The target is a VapC family toxin of a type II toxin-antitoxin system from Aurantimonadaceae.

Target sequence: MRGIDTNVLLRAALQDDPIQSRKAIAFLSKLTTKDPGYVSLSVALEFHWVLTTRYRIPRKIAASIFSRLLASETIQFAEFGTLVEAVHRMETLNADFADAVIASLGRRAGCQSSVTFDRKAANRLPEMELLE

Starting minibinder: RKIKPSSEWTEEELEATAAAFIGFLIAKDMGFSAEAVQEYMSEWIDYLMENDKGLLEEHNKIYKKLIEKNQ

Computed backbone of the complex, before any changes:
Amino acid sequence: MRGIDTNVLLRAALQDDPIQSRKAIAFLSKLTTKDPGYVSLSVALEFHWVLTTRYRIPRKIAASIFSRLLASETIQFAEFGTLVEAVHRMETLNADFADAVIASLGRRAGCQSSVTFDRKAANRLPEMELLE
Amino acid sequence: RKIKPSSEWTEEELEATAAAFIGFLIAKDMGFSAEAVQEYMSEWIDYLMENDKGLLEEHNKIYKKLIEKNQ
């Protein structure tokens, strides 16, 4: 099992560098259920942020990419249940993806709340509490 | 050949880009060989290098070849 870096996912997802994109596709194509790729939480968060902020991919399209990645049988994710919930909350609560991950992780860890200075996060996510 | 900056991508081009990656992931999970899915993506990348616009219709033609050739 090998970890997958954010740039490898980006080259494959965007096909924006013919050399690196082919190499990324070749690597991902060889993954199996017995020898899967691994996506850490930090990579998942960065990948989503880069797609939506740097590449300005619409939230609906980014959600489709992420949902298909999460459904892949040959890629394992850290905090899989949290990531699935976060994609769902992006669409149903209009929450930021990273904020939804923070909210879900805190709740799963037994936190009574997660504190933030972000009024949008506090308003959109029941686990988030504005720090005044 | 350079791919144009993301600020110049239309929604149609972004849809085609997403369709190519999603199609790759679906085909892999369907059990197509690494060689077959690489050939599909190579053909799509060759198309992008030869053209200034990624089109969903053109992606779908290339994806259909993958399905027909490997069934």
């Amino acid at each position: 099992m090998r970890g997958i870096d954010t740039n490898v996912l980006l080259r494959a997802a965007l096909q924006d560098d013919p050399i690196q994109s082919r190499k990324a596709i070749a690597f991902l194509s060889k993954l199996t259920t017995k020898d899967p790729g691994y996506v850490s939480l930090s990579v998942a968060l960065e990948f989503h942020w880069v797609l939506t902020t740097r590449y300005r991919i619409p939230r609906k399209i980014a959600a489709s990419i992420f949902s298909r990645l999460l459904a892949s049988e040959t890629i394992q994710f850290a905090e899989f249940g949290t990531l699935v919930e976060a994609v769902h909350r992006m669409e149903t609560l209009n929450a930021d993806f990273a904020d939804a991950v923070i909210a879900s992780l805190g709740r799963r860890a037994g936190c009574q709340s997660s504190v933030t200075f972000d009024r949008k996060a506090a308003n959109r996510l029941p686990e988030m509490e504005l720090l005044e | 050949r350079k791919i144009k900056p993301s600020s110049e991508w239309t929604e149609e081009e972004l849809e085609a880009t997403a369709a190519a990656f999603i199609g790759f992931l679906i085909a892999k999970d369907m059990g197509f060989s690494a060689e077959a899915v690489q050939e599909y993506m190579s053909e799509w990348i060759d198309y992008l290098m030869e053209n200034d616009k990624g089109l969903l219709e053109e992606h779908n033609k290339i994806y259909k070849k993958l399905i027909e050739k490997n069934q």

All structures and effects on binding described here are computed, not measured.

## Step 1: Positions 22, 28 and 42

Would the binder mutations Ile22Gln, Lys28Ala and Ser42Asp together mature affinity?

No, predicted affinity erodes sharply, and the starting design remains the incumbent, the best so far. In its first helix, Ile22 rests against target Ser64, Ile65 and Arg68, and Lys28 hydrogen-bonds to the backbone of target Ser29 and Leu31. In its second, Ser42 hydrogen-bonds to target Arg22. The variant cannot be placed reliably on the target, so its contacts are unknown, and no single mutation can be blamed.

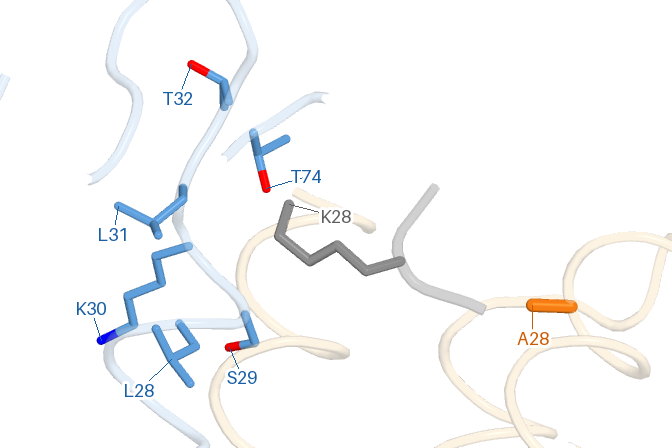
Lys28Ala laid onto the starting pose, with the old side chain gray, the new one orange and target residues, including Leu28, Ser29 and Leu31, blue. Dashes in these pictures mark polar contacts in a single prediction; the description keeps to bonds found in a majority of the models.

## Step 2: Position 48

Does Leu48Met weaken or strengthen binding?

It strengthens predicted binding, and this variant becomes the incumbent. Leu48, in the binder's second helix, only grazes target Gln15, whereas methionine settles against it. The longer, more flexible side chain may reach this surface more easily, though contacts also shift elsewhere.

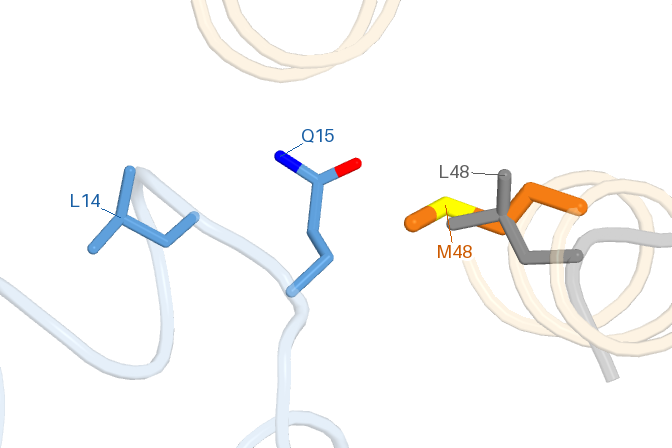
Leu48Met beside target Leu14 and Gln15.

## Step 3: Position 6

Is Ser6Val affinity-enhancing, affinity-reducing or neutral?

It is predicted to be neutral and is not kept. In this binder loop, valine preserves serine's contact with target Asp16 and Tyr55 but lacks the hydroxyl to hydrogen-bond with Asp16. New packing by binder Ile3 may offset that loss.

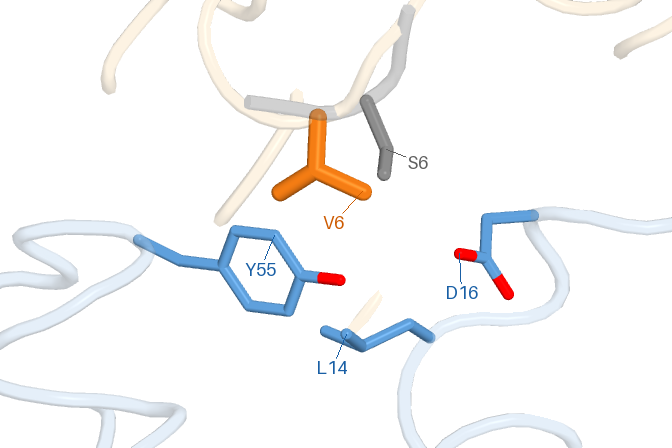
Ser6Val with target Leu14, Asp16 and Tyr55.

## Step 4: Position 38

Would Gln38Met count as affinity-maturing?

No, it erodes predicted affinity, so glutamine stays. From the binder's second helix, Gln38 touches target Ala26 and hydrogen-bonds to Ser29. Methionine lies against target Ile25, Ala26 and Ser29 but loses the bond, suggesting that broader packing does not replace the polar amide here.

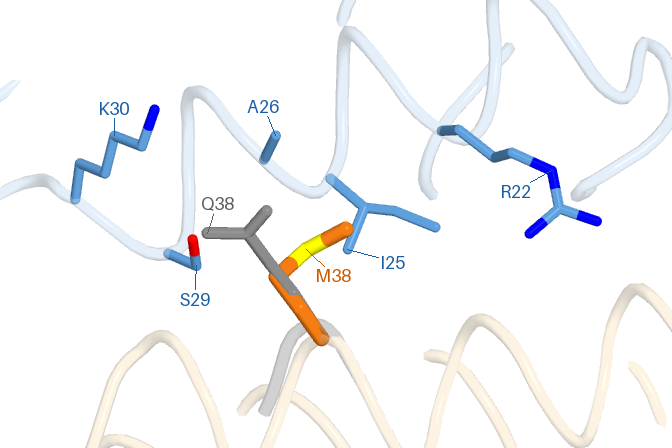
Gln38Met near target Ile25, Ala26 and Ser29.

## Step 5: Position 9

Does Trp9Arg weaken or strengthen binding?

Neither: modelled binding is steady, and the incumbent stands. Tryptophan in this binder loop leans on target Leu14 and Asp16, while arginine hydrogen-bonds to the backbone of target Leu14 and Gln15. The exchange of packing for polar bonds appears about even.

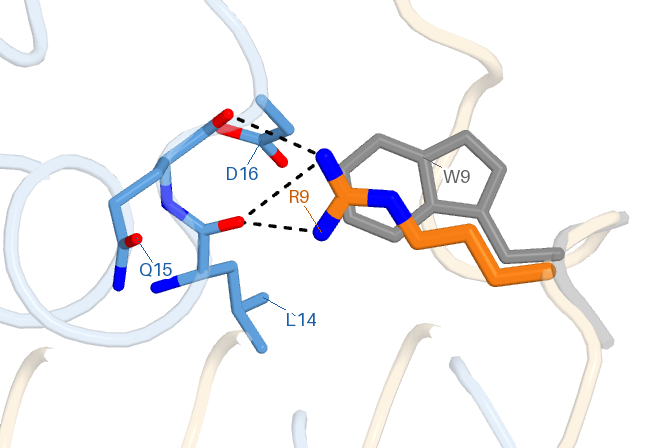
Trp9Arg beside target Leu14, Gln15 and Asp16.

## Step 6: Position 28

Is Lys28Ala alone affinity-enhancing, affinity-reducing or neutral?

It is computed to be affinity-reducing and is dropped. Binder Lys28 hydrogen-bonds to the backbone of target Leu28, Ser29 and Leu31, where a helix ends, while alanine makes no lasting contact. Helix ends like this expose carbonyl oxygens, which probably suit lysine's positive tip.

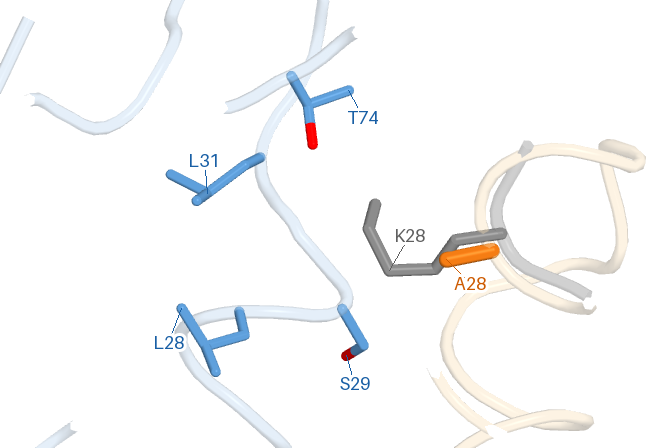
Lys28Ala with target Leu28, Ser29, Leu31 and Thr74.

## Step 7: Positions 14, 24 and 29

Would combining Leu14Gln, Phe24Ile and Asp29Glu in the binder's first helix mature affinity?

No, predicted affinity falls steeply, and none is kept. Binder Gln14 adds a hydrogen bond to the backbone of target Arg56, and Glu29 trades a bond to the backbone of target Glu73 for a salt bridge with Arg68. Binder Ile24 reaches only target Ile25, where phenylalanine also covers Leu28 and Ser29. That lost coverage could matter, but this step cannot separate the three effects.

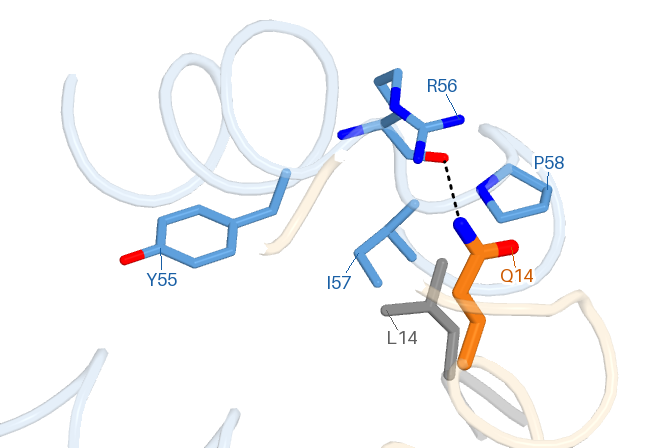
Leu14Gln near target Arg56, Ile57 and Pro58.

## Step 8: Position 28

Does Lys28Arg weaken or strengthen binding?

It weakens predicted binding, so lysine stays. Arginine retains the charge and the bonds to the backbone of target Ser29 and Leu31, but loses both bonding and packing with target Leu28. Its broad, flat tip may fit less well than lysine's compact amine.

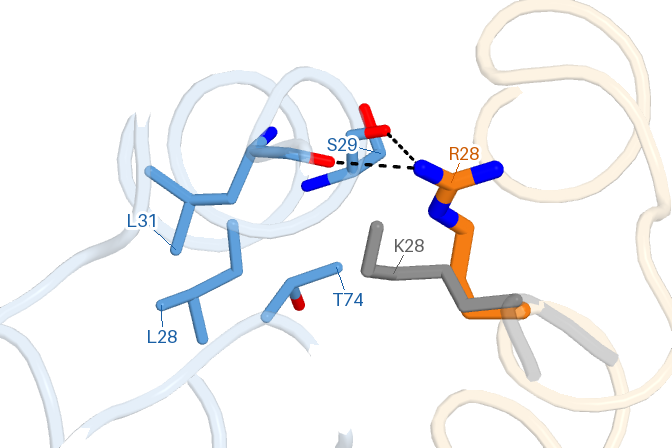
Lys28Arg with target Leu28, Ser29, Leu31 and Thr74.

## Step 9: Positions 1, 6 and 53

Are Arg1Lys, Ser6Val and Lys53Glu together affinity-enhancing, affinity-reducing or neutral?

They are predicted to be affinity-enhancing, and all three loop mutations enter the incumbent. Binder Val6 gives up serine's hydrogen bond to target Asp16 and adds packing against target Leu14. Binder positions 1 and 53 have no persistent target contact before or after. Since Ser6Val alone is neutral, the gain seems to need at least one of the others, for reasons the contacts do not reveal.

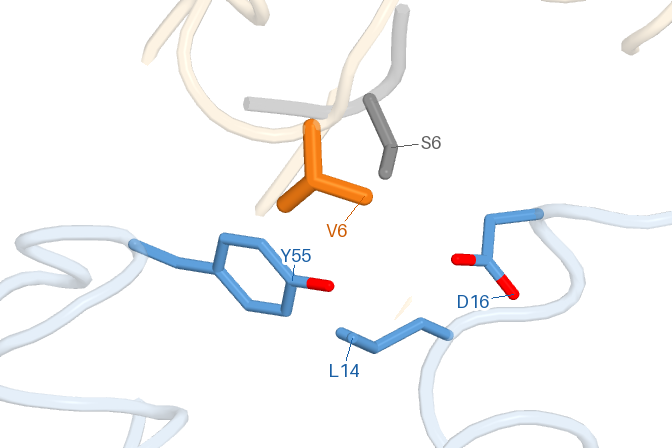
Ser6Val beside target Leu14, Asp16 and Tyr55.

## Step 10: Position 24

Would Phe24Met be an affinity-maturing mutation?

No, computed affinity stays flat, and phenylalanine remains. Methionine loses contact with target Ser29 but still covers Ile25 and Leu28. Unlike the isoleucine in step 7, it may be long enough to stand in for the ring.

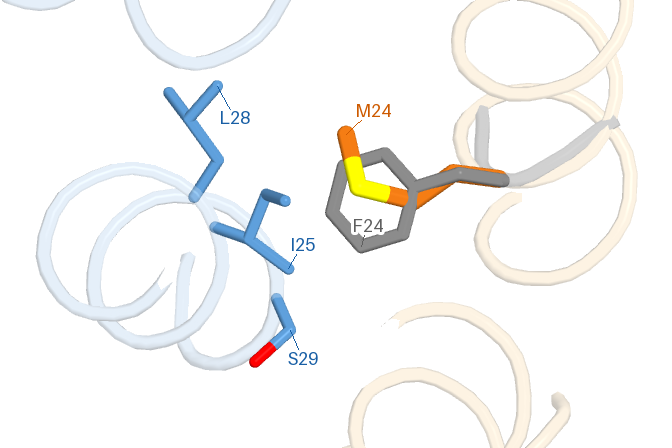
Phe24Met with target Ile25, Leu28 and Ser29.

## Step 11: Position 14

Does Leu14Tyr in the binder weaken or strengthen binding?

Neither: predicted binding holds steady, and the mutation is set aside. Tyrosine keeps leucine's contact with target Ile57, reaches Pro58 and hydrogen-bonds to the backbone of Tyr55. Such a bond must compete with water, which may limit its value.

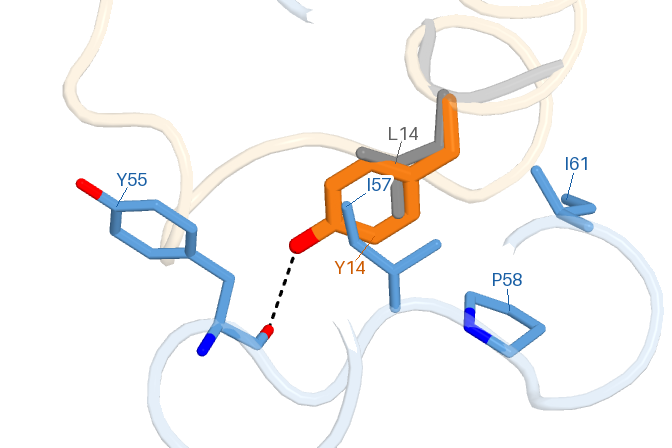
Leu14Tyr near target Tyr55, Ile57 and Pro58.

## Step 12: Position 45

Is Ile45Leu affinity-enhancing, affinity-reducing or neutral?

It is modelled as neutral, leaving the incumbent unchanged. From the binder's second helix, both side chains meet target Gln15, Pro18 and Arg22. Nonpolar bulk of this size seems to serve with either branching pattern.

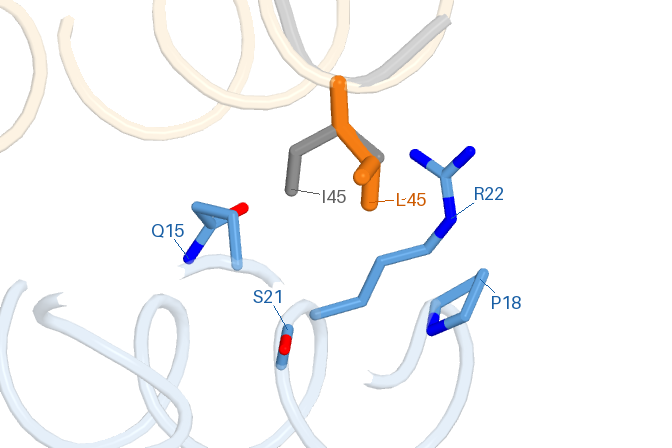
Ile45Leu among target Gln15, Pro18, Ser21 and Arg22.

## Step 13: Position 29

Would Asp29Ile mature affinity?

No, it erodes predicted affinity and is discarded. In the incumbent, Asp29 forms a salt bridge with target Arg68 and hydrogen-bonds to the backbone of Glu73, despite that residue's like charge. Isoleucine touches only target Ala71. Losing the polar interactions probably costs more than relieving the repulsion gains.

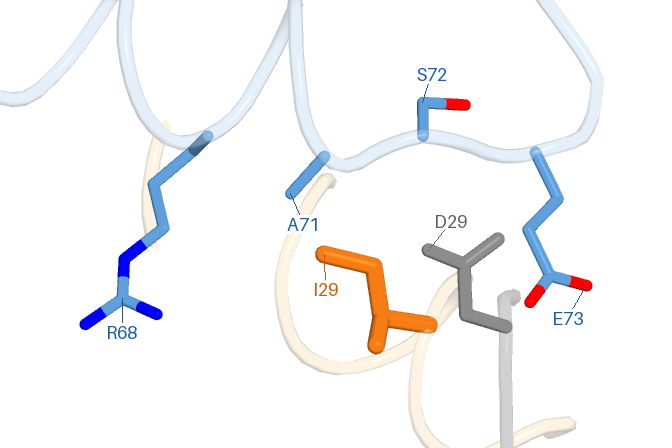
Asp29Ile with target Arg68, Ala71 and Glu73.

## Step 14: Position 14

Does Leu14Ile in the binder weaken or strengthen binding?

Neither: computed binding is about the same, so leucine stays. Isoleucine extends the contact from target Ile57 to Pro58 and Ile61, while binder Glu15 loses its own contact with Ile61. As with tyrosine, touching more of this patch brings no evident benefit.

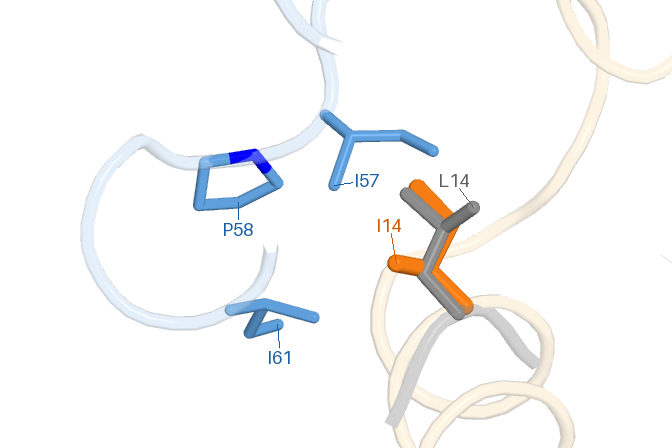
Leu14Ile beside target Ile57, Pro58 and Ile61.

## Step 15: Position 17

Is Thr17Arg affinity-enhancing, affinity-reducing or neutral?

The prediction is neutral, and threonine is retained. Thr17, in the binder's first helix, sits against target Leu14. Arginine instead lies along target Gln15 and hydrogen-bonds to the backbone of Leu14 and Gln15. Packing lost at binder Val6, Phe21 and Ile45 may cancel any gain.

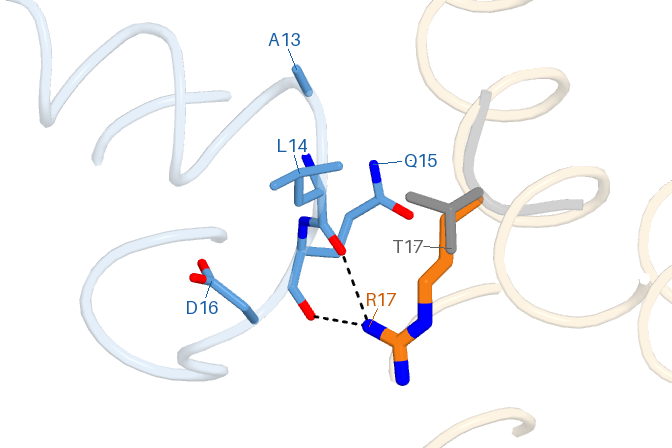
Thr17Arg near target Ala13, Leu14, Gln15 and Asp16.

## Step 16: Position 18

Would Ala18Ser be considered affinity-maturing?

No, predicted affinity stays flat, and alanine remains. Both residues fit against target Ile65 from the binder's first helix. Serine seems small enough to be tolerated, but its hydroxyl gains no hydrogen bond to the target.

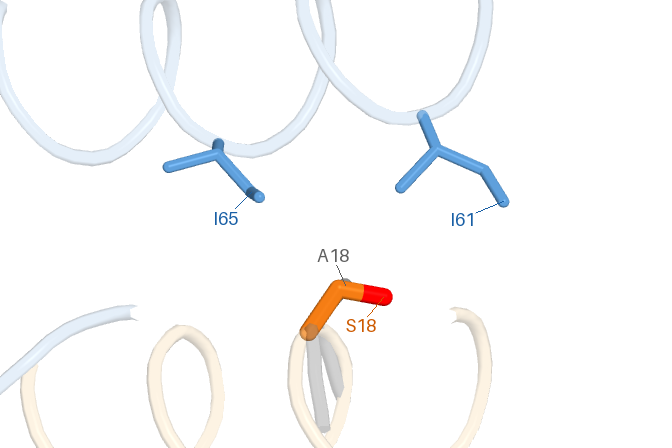
Ala18Ser with target Ile61 and Ile65.

## Step 17: Position 9

Does Trp9Arg weaken or strengthen binding when made in the current incumbent?

It strengthens predicted binding and is carried forward. Arginine again bonds to the backbone of target Leu14 and Gln15. This time the outgoing tryptophan touches only target Asp16, and binder Val6 already covers target Leu14. The swap may therefore sacrifice less packing than in step 5.

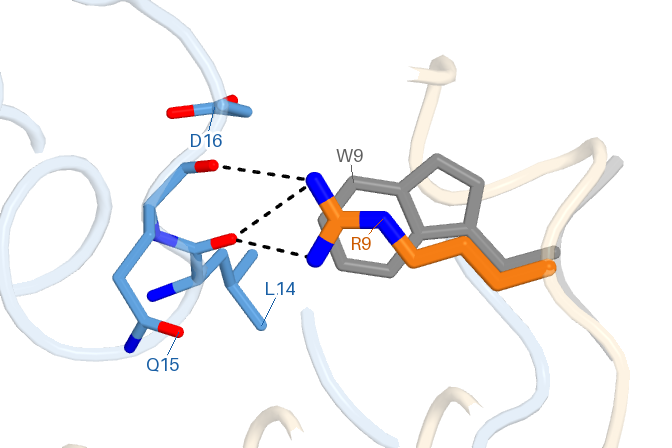
Trp9Arg with target Leu14, Gln15 and Asp16.

## The resulting design

The best design carries Arg1Lys, Ser6Val, Trp9Arg, Leu48Met and Lys53Glu. Its predicted binding is far better than that of the start, and its interface is modelled with confidence.

Final sequence: KKIKPVSERTEEELEATAAAFIGFLIAKDMGFSAEAVQEYMSEWIDYMMENDEGLLEEHNKIYKKLIEKNQ

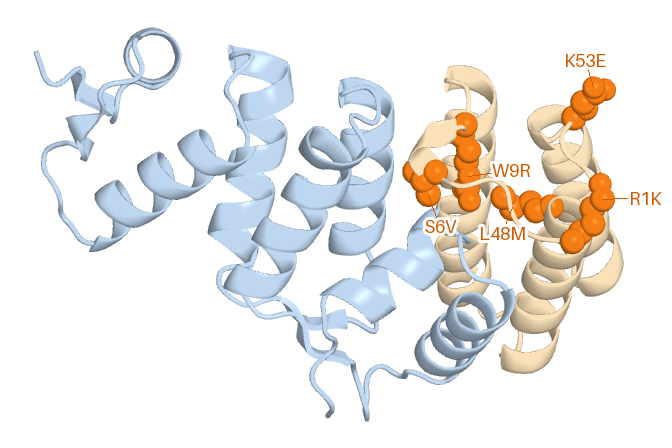
The final complex, with the target pale blue, the binder pale orange and the side chains that differ from the start as orange spheres.

What does this target want from a binder?

The predictions favor a nonpolar face on the first helix. Binder Phe21, Ile22 and Leu25 together cover target Ile65, Arg68 and Leu69, though none is tested alone. Position 24 takes phenylalanine or methionine against target Ile25 and Leu28. Binder positions 14, 17, 18 and 45 accept the single substitutions tried without improving.

Particular polar side chains are also favored: binder Lys28 at the end of a target helix, Asp29 by target Arg68 and Glu73, and Gln38 by target Ser29. Around target Leu14 and Gln15, the preference is for methionine at binder position 48, although its contact does not persist in the final model, and for arginine at 9 once Lys1, Val6 and Glu53 are present.

The predictions argue against alanine or arginine at binder position 28, against trading the polar groups at 29 and 38 for nonpolar ones, and against assuming that more contacts mean tighter binding.